The starting design was a 72-residue helical minibinder, modelled with its second helix lying across a JAB domain-containing protein from Pseudomonas aeruginosa and its first helix alongside.

Target sequence: MMAPRMRASTRAATRRDEDLLVQRAIAVLERRMFRHGQDLLCPRRLRQYLRLRLVGKCEEVFAAVFLDAQCRAFAFETLFRGTVNAAPMYARVVVKRALRHNAVGVVVAHNHPSGLATPSQADIAATRQLKAALNLVDIELLDHFVIGRGEPFSIFDAQLL

Starting binder: MSEKKRKRAKLLIKLLKQGIKKALIVRYYAGYFNKKQKKELAELFRKDFSDKELVKKLIKLLEAYVNEDDDN

Computed backbone of the complex, before any changes:
């Protein structure tokens, strides 16, 4: 046991402790999100969950949370990775997965590796196309979060949905 | 309640006027209101109202929330 090995072991333990803390936070949020017996979901909790799952990724990741008629979140899926995404591909895949889950509501999110949470015009157009596609099959798009370094951007709160 | 809460309440009222299918959006966004307001909204969703009556009661509650905050 030498000073460098002790320091490397201490730094690895510190990083492991931080990773464990993040994983525990995710697990707590998942437990609270999937808990039955609450009539109302806390959207802040869902926002925090999506932030923890998507922040800091080096590529764009698009994910969805599926909700039942009581607004209980019951499934999370990563649907796309990478920078090449066309609006029709977003809608087709989200609709397919929502129907497979028998969802009545969907919340979607994607990150910007740049750290900027501002949606692009393409993001806004794709969100509106997704909303329209989901509405045709009686599924509500409840929000689209854009995840950067700071607070997630809610497309619904910006009245762009 | 902030300016953001008021804007949400007004948007939810607009969406409810489009019909009962938008009640899910109201159920979701009810989570941004204070504890008393969340309880009031939750009680409406627990009761066995017809679709028309539920929408009417939700709009009435949301309108009251908008007006209460304006008196500060």
């Amino acid at each position: 046991m030498m000073a460098p090995r002790m320091r490397a072991s201490t730094r690895a333990a510190t990083r492991r402790d931080e990773d464990l803390l993040v994983q525990r936070a995710i697990a707590v949020l998942e437990r609270r999100m999937f808990r039955h017996g609450q009539d109302l979901l806390c959207p802040r909790r869902l926002r925090q969950y999506l932030r923890l799952r998507l922040v800091g990724k080096c590529e764009e990741v698009f994910a969805a949370v599926f909700l039942d008629a009581q607004c209980r979140a019951f499934a999370f899926e990563t649907l796309f990775r990478g920078t090449v995404n066309a609006a029709p591909m977003y809608a087709r895949v989200v609709v397919k997965r929502a129907l497979r889950h028998n969802a009545v509501g969907v919340v979607v999110a994607h990150n910007h590796p740049s750290g900027l949470a501002t949606p692009s015009q393409a993001d806004i157009a794709a969100t509106r196309q997704l909303k329209a596609a989901l509405n045709l099959v009686d599924i509500e798009l409840l929000d689209h979060f854009v995840i950067g370094r700071g607070e997630p951007f809610s497309i619904f709160d910006a009245q762009l949905l | 309640m902030s300016e953001k809460k008021r804007k949400r309440a007004k948007l939810l009222i607009k969406l409810l006027k489009q019909g009962i299918k938008k009640a899910l959006i109201v159920r979701y966004y009810a989570g941004y209101f204070n504890k008393k307001q969340k309880k009031e909204l939750a009680e409406l969703f627990r009761k066995d109202f017809s679709d028309k009556e539920l929408v009417k009661k939700l709009i009435k509650l949301l309108e009251a929330y908008v007006n209460e905050d304006d008196d500060n």

All structures and binding changes here were predicted by computer, with nothing measured in the lab.

On the binder's second helix, Leu24, Ile25 and Tyr28 covered a largely hydrophobic patch around target Leu142, while Tyr29 hydrogen-bonded to that residue's backbone and to target Asp143. From the first helix, Leu11 and Leu15 rested on target Phe156. Binder Arg8, Lys21 and Lys22 formed salt bridges with target Asp157, Asp138 and Glu140, respectively.

## Candidate 1

Swapping Ile25 to Val, Tyr28 to Val, Ala30 to Phe and Ala42 to Tyr made the binder far less sticky in the prediction. No reliable pose emerged, but the smaller valines may have left the patch around target Leu142 underfilled.

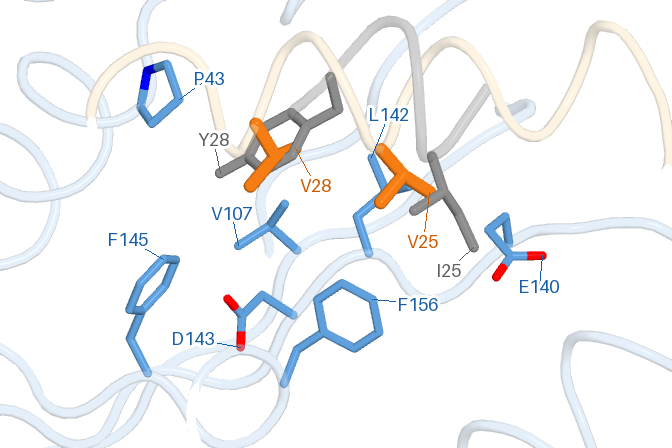
Tyr28 to Val and Ile25 to Val, with old side chains gray, new ones orange, and target residues including Pro43 and Leu142 blue. Each close-up shows one of several predicted models, with close polar atoms joined by dashes; the discussion ignores those that don't recur across predictions.

## Candidate 2

With Arg8 to Asn, Tyr28 to Ile, Tyr29 to Thr and Lys38 to Met, affinity was expected to drop sharply. The binder could not be placed with confidence, perhaps because it gave up two interface rings and the charge facing target Asp157.

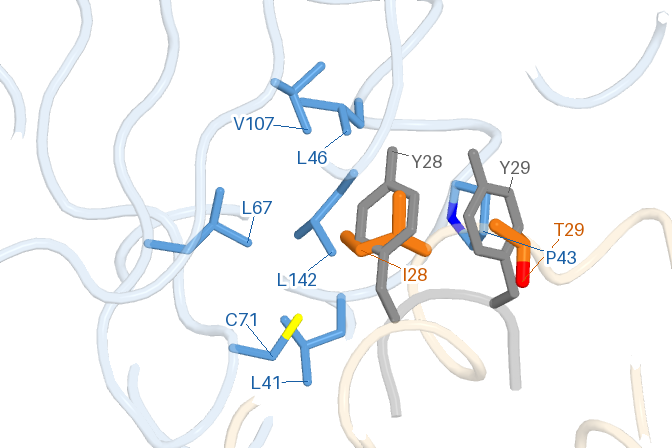
Tyr28 to Ile and Tyr29 to Thr near target Pro43, Leu67 and Leu142.

## Candidate 3

Together, Lys7 to Arg, Leu11 to Tyr, Lys22 to Gly and Gly31 to Met boosted predicted binding, and all four were carried forward in the running best.

Binder Tyr11 kept leucine's contact with target Phe156 and also reached Gln159 and Leu161, hydrogen-bonding to the latter's backbone. Binder Met31 settled against target Cys42 and Pro43, a surface glycine had only grazed. Binder Gly22 traded the salt bridge to target Glu140 for a backbone hydrogen bond, while binder Arg7 stayed peripheral. The added packing plausibly helped, though no swap was tested alone.

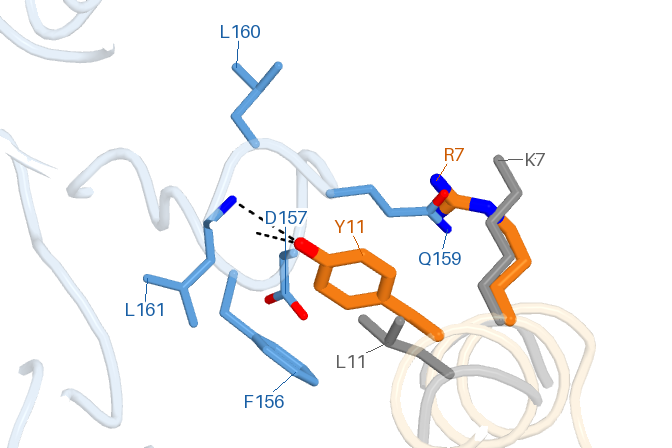
Leu11 to Tyr and Lys7 to Arg beside target Phe156, Gln159 and Leu161.

## Candidate 4

With Lys4 to Asp, Leu24 to Ile, Tyr29 to Met and Tyr32 to Phe introduced, computed affinity fell steeply. There was no dependable pose to inspect, though methionine lacks the hydroxyl that suited target Asp143 and the Leu142 backbone.

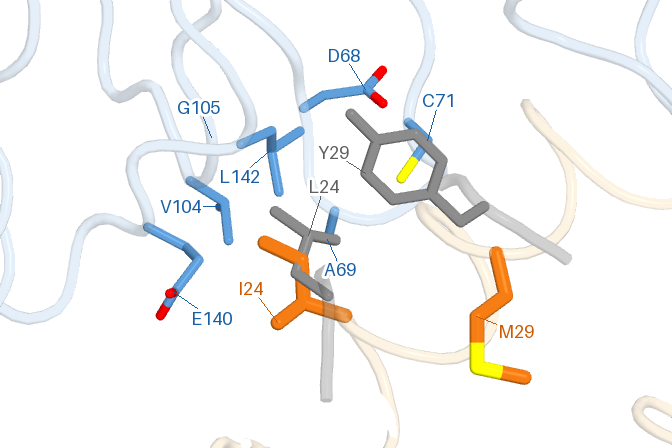
Leu24 to Ile and Tyr29 to Met with target Cys71, Val104 and Leu142.

## Candidate 5

The Ile25 to Lys form was predicted to grip far less tightly. Lysine gained a salt bridge to target Glu140 and a hydrogen bond to the Leu141 backbone, but lost isoleucine's contact with target Phe156. Binder Leu24 also lost its backbone bond to target Glu140. The new polar contacts apparently could not replace a snug hydrophobic fit.

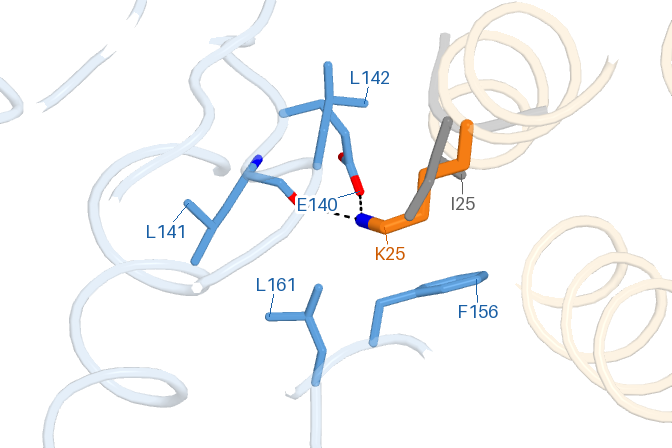
Ile25 to Lys among target Glu140, Leu141, Leu142 and Phe156.

## Candidate 6

Lys21 to Met, Leu24 to Met, Tyr28 to Lys and Tyr32 to Phe rendered the modelled binder much less sticky. Its placement was uncertain. One likely cost was putting a charge where the Tyr28 ring had met target Leu46, Leu67 and Leu142.

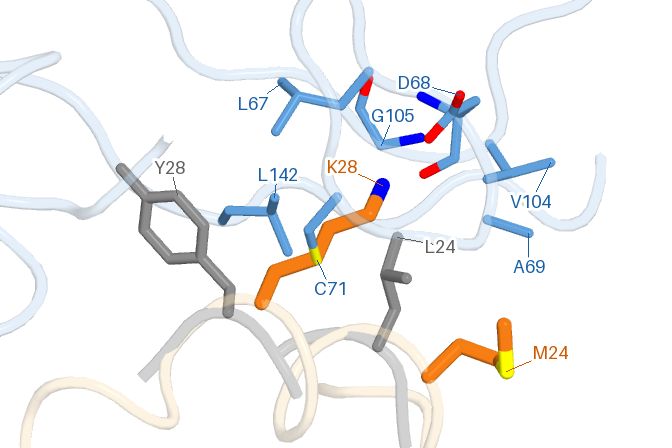
Tyr28 to Lys and Leu24 to Met, overlaid on the earlier pose near target Leu67, Val104 and Leu142.

## Candidate 7

Given Arg8 to Lys, Tyr11 to Phe, Ile25 to Trp and Tyr29 to Trp, affinity was predicted to decrease greatly. Binder Lys8 kept the salt bridge and Trp25 still packed, but Phe11 made no lasting contact. Binder Trp29 merely brushed target Pro43 and lost tyrosine's hydrogen bonds, suggesting that aromatic bulk was not enough.

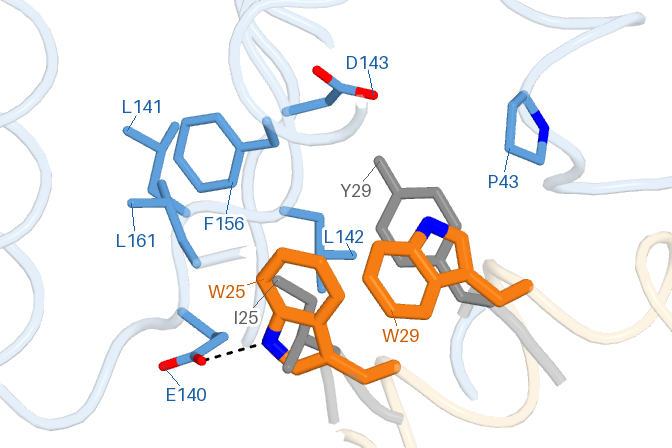
Ile25 to Trp and Tyr29 to Trp near target Glu140, Asp143 and Phe156.

## Candidate 8

Swapped into the running best, Tyr11 to Gln, Leu24 to Ala, Arg27 to Tyr and Glu63 to Tyr severely impaired predicted binding. Without a trustworthy pose the cause was unclear, although alanine would fill little of leucine's space between target Cys71, Val104 and Leu142.

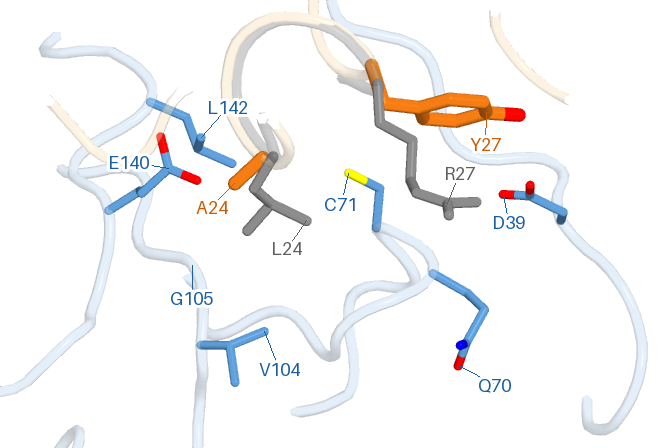
Leu24 to Ala and Arg27 to Tyr, overlaid on the earlier pose by target Gln70, Cys71 and Val104.

## Candidate 9

With Leu15 to Tyr introduced, modelled affinity fell sharply. Tyrosine kept the contact with target Phe156 and added Lys131, but binder Tyr11 stopped packing against target Leu161 and binder Leu24 lost hold of target Glu140. The larger ring may have crowded its neighbours.

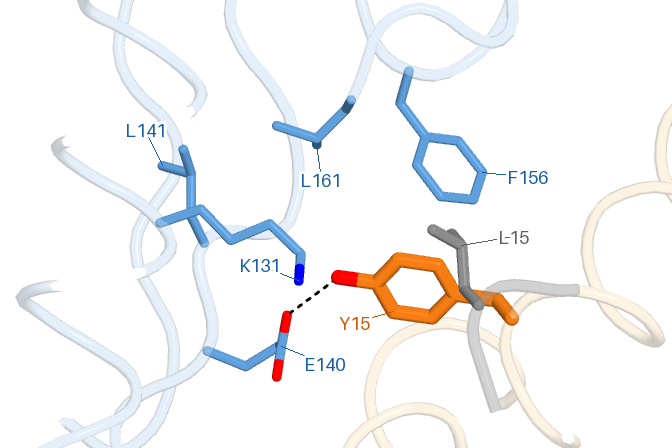
Leu15 to Tyr beside target Lys131, Phe156 and Leu161.

## Candidate 10

The Lys5 to Asn form was predicted to grip more tightly and became the running best. Neither side chain steadily touched the target, so direct contacts did not explain the gain. Nearby, binder Lys4 gained a salt bridge to target Asp157, and binder Arg8 met target Phe156 while nearing the like-charged Arg47. The first helix may have settled differently.

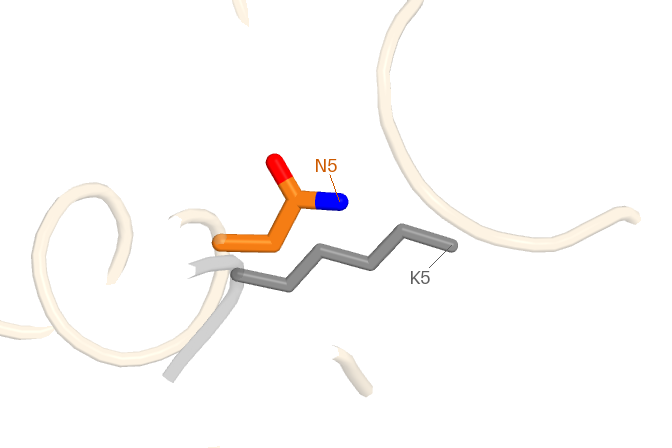
Lys5 to Asn, with no target residue close enough to draw.

## Candidate 11

Lys4 to Arg, Tyr11 to Arg, Leu24 to Met and Tyr28 to Trp left the binder less sticky in the prediction. Binder Met24 and Trp28 still covered the hydrophobic patch, and Arg11 still reached the target's tail, which may have limited the damage. Binder Arg4 lost the salt bridge to target Asp157.

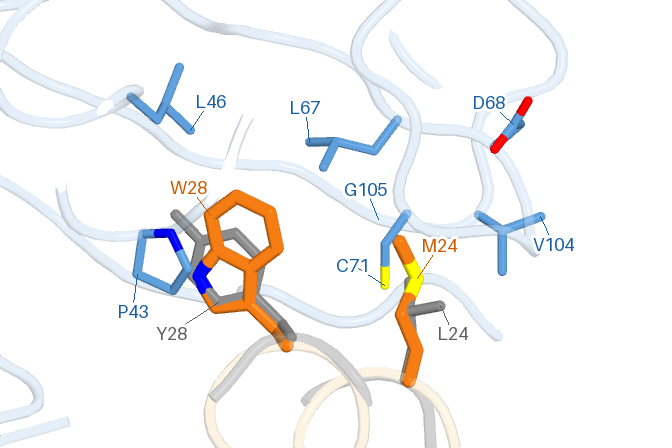
Leu24 to Met and Tyr28 to Trp against target Pro43, Leu67 and Val104.

## Candidate 12

After Arg8 to Asn, Lys21 to Asp, Ala23 to His and Tyr29 to Phe, affinity was expected to plunge. No convincing pose formed. Possible causes included the missing tyrosine hydroxyl, the lost charge facing target Asp157, and a new acid beside target Asp138.

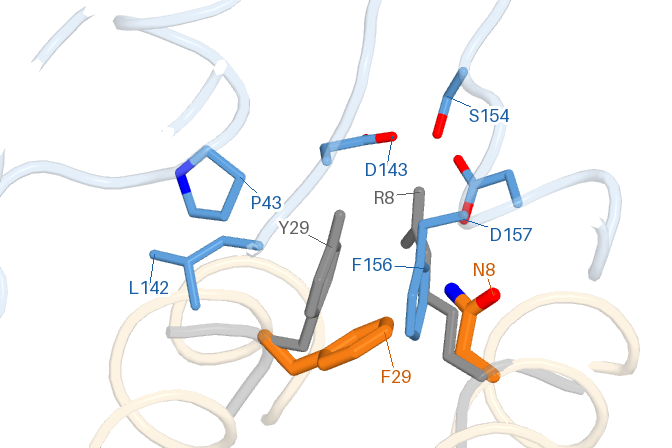
Tyr29 to Phe and Arg8 to Asn, overlaid on the earlier pose near target Asp143 and Asp157.

## Candidate 13

Combining Arg7 to Ile, Tyr11 to Phe, Lys21 to Ala and Tyr29 to Phe greatly weakened computed binding. Both phenylalanines still touched target Phe156, but the tyrosines' hydrogen bonds to target Leu161, Leu142 and Asp143 vanished. That pointed to the hydroxyls, although binder Ala21 also gave up the contact with target Asp138.

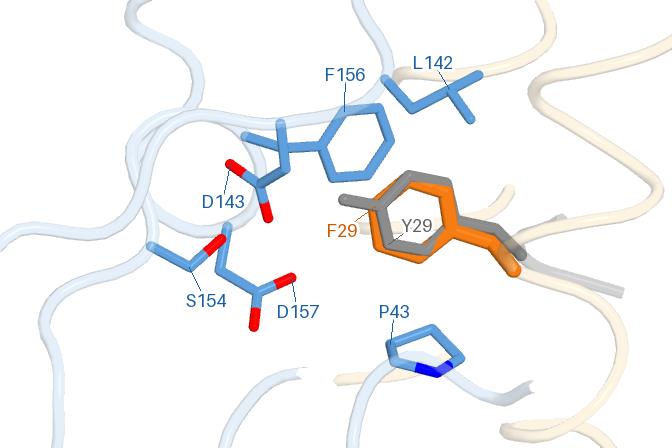
Tyr29 to Phe near target Leu142, Asp143 and Phe156.

## Candidate 14

With Leu12 to Phe in place, predicted affinity fell a long way. Both residues touched target Phe156, but the pose shifted, perhaps to accommodate the ring. Despite some new contacts, binder Lys4 lost its salt bridge and binder Tyr11 slipped off target Gln159.

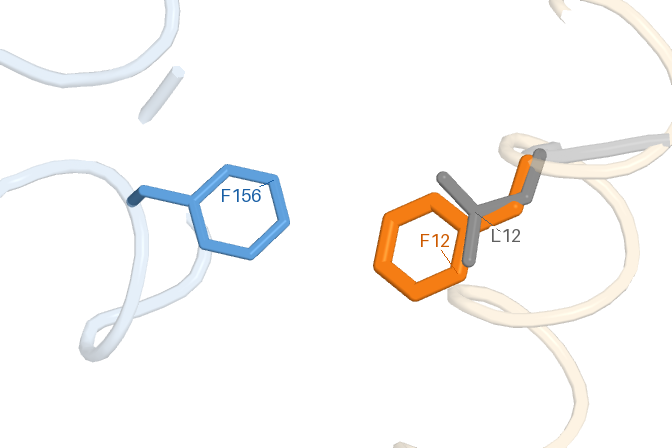
Leu12 to Phe beside target Phe156, with the old binder overlaid on the new pose.

## Candidate 15

The Arg27 to Glu form gripped far less tightly in the prediction. Arginine had lain against target Gln70 and Cys71, whereas glutamate kept only Cys71. Shorter reach or reversed charge could have been responsible.

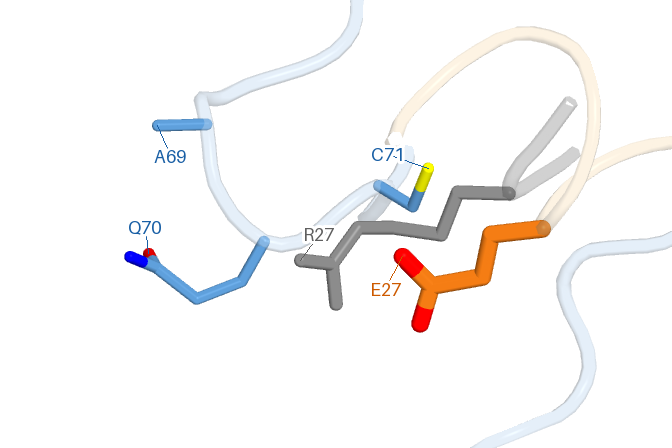
Arg27 to Glu next to target Ala69, Gln70 and Cys71.

## Candidate 16

Arg7 to Lys, Leu12 to Phe, Ile25 to Leu and Met31 to Leu made the modelled binder much less sticky. Binder Leu25 lost target Phe156, and binder Leu31 lost methionine's contacts with target Leu41, Cys42 and Pro43. Their cost was unclear, since Leu12 to Phe had already fared badly alone.

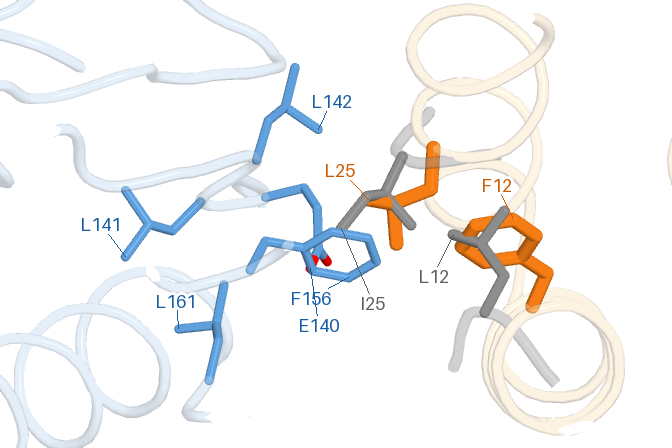
Ile25 to Leu and Leu12 to Phe near target Glu140, Leu142 and Phe156.

## Candidate 17

With Gly22 to Arg, affinity was expected to decrease steeply. Both residues only skimmed target Glu140, but binder Lys4 lost its bridge to target Asp157 and binder Arg8 left target Phe156. Glycine may allow a loop shape that helps seat the first helix.

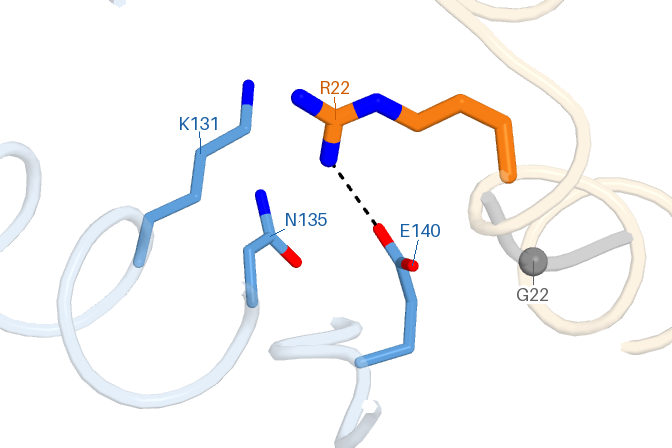
Gly22 to Arg near target Lys131, Asn135 and Glu140.

## The overall best

Candidate 10 was the overall best, carrying Lys5 to Asn, Lys7 to Arg, Leu11 to Tyr, Lys22 to Gly and Gly31 to Met. Its interface was modelled confidently, and its predicted binding was far better than the starting design's.

Final binder: MSEKNRRRAKYLIKLLKQGIKGALIVRYYAMYFNKKQKKELAELFRKDFSDKELVKKLIKLLEAYVNEDDDN

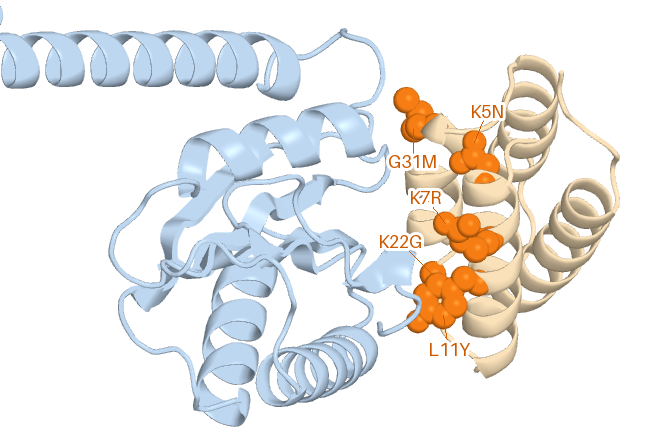
The final complex, with the target pale blue, the binder pale orange and the changed side chains as orange spheres.

Against this target, the predictions favored a helix presenting well-fitted hydrophobic side chains: binder Leu24, Ile25 and Tyr28 around target Leu142, and binder Met31 by target Pro43. They favored tyrosines at binder positions 11 and 29, able both to pack against target Phe156 and to hydrogen-bond nearby. Most of these preferences were inferred from grouped swaps. At the edges, the best design set Lys4 and Arg8 against target Asp157, offered backbone hydrogen bonds to target Glu140, and had a neutral Asn5 just off the interface.

Single swaps showed most clearly what the predictions disfavored in the binder: aromatic rings in place of Leu12 or Leu15, a lysine in place of Ile25, an acid in place of Arg27, and a bulky arginine in place of the loop's Gly22.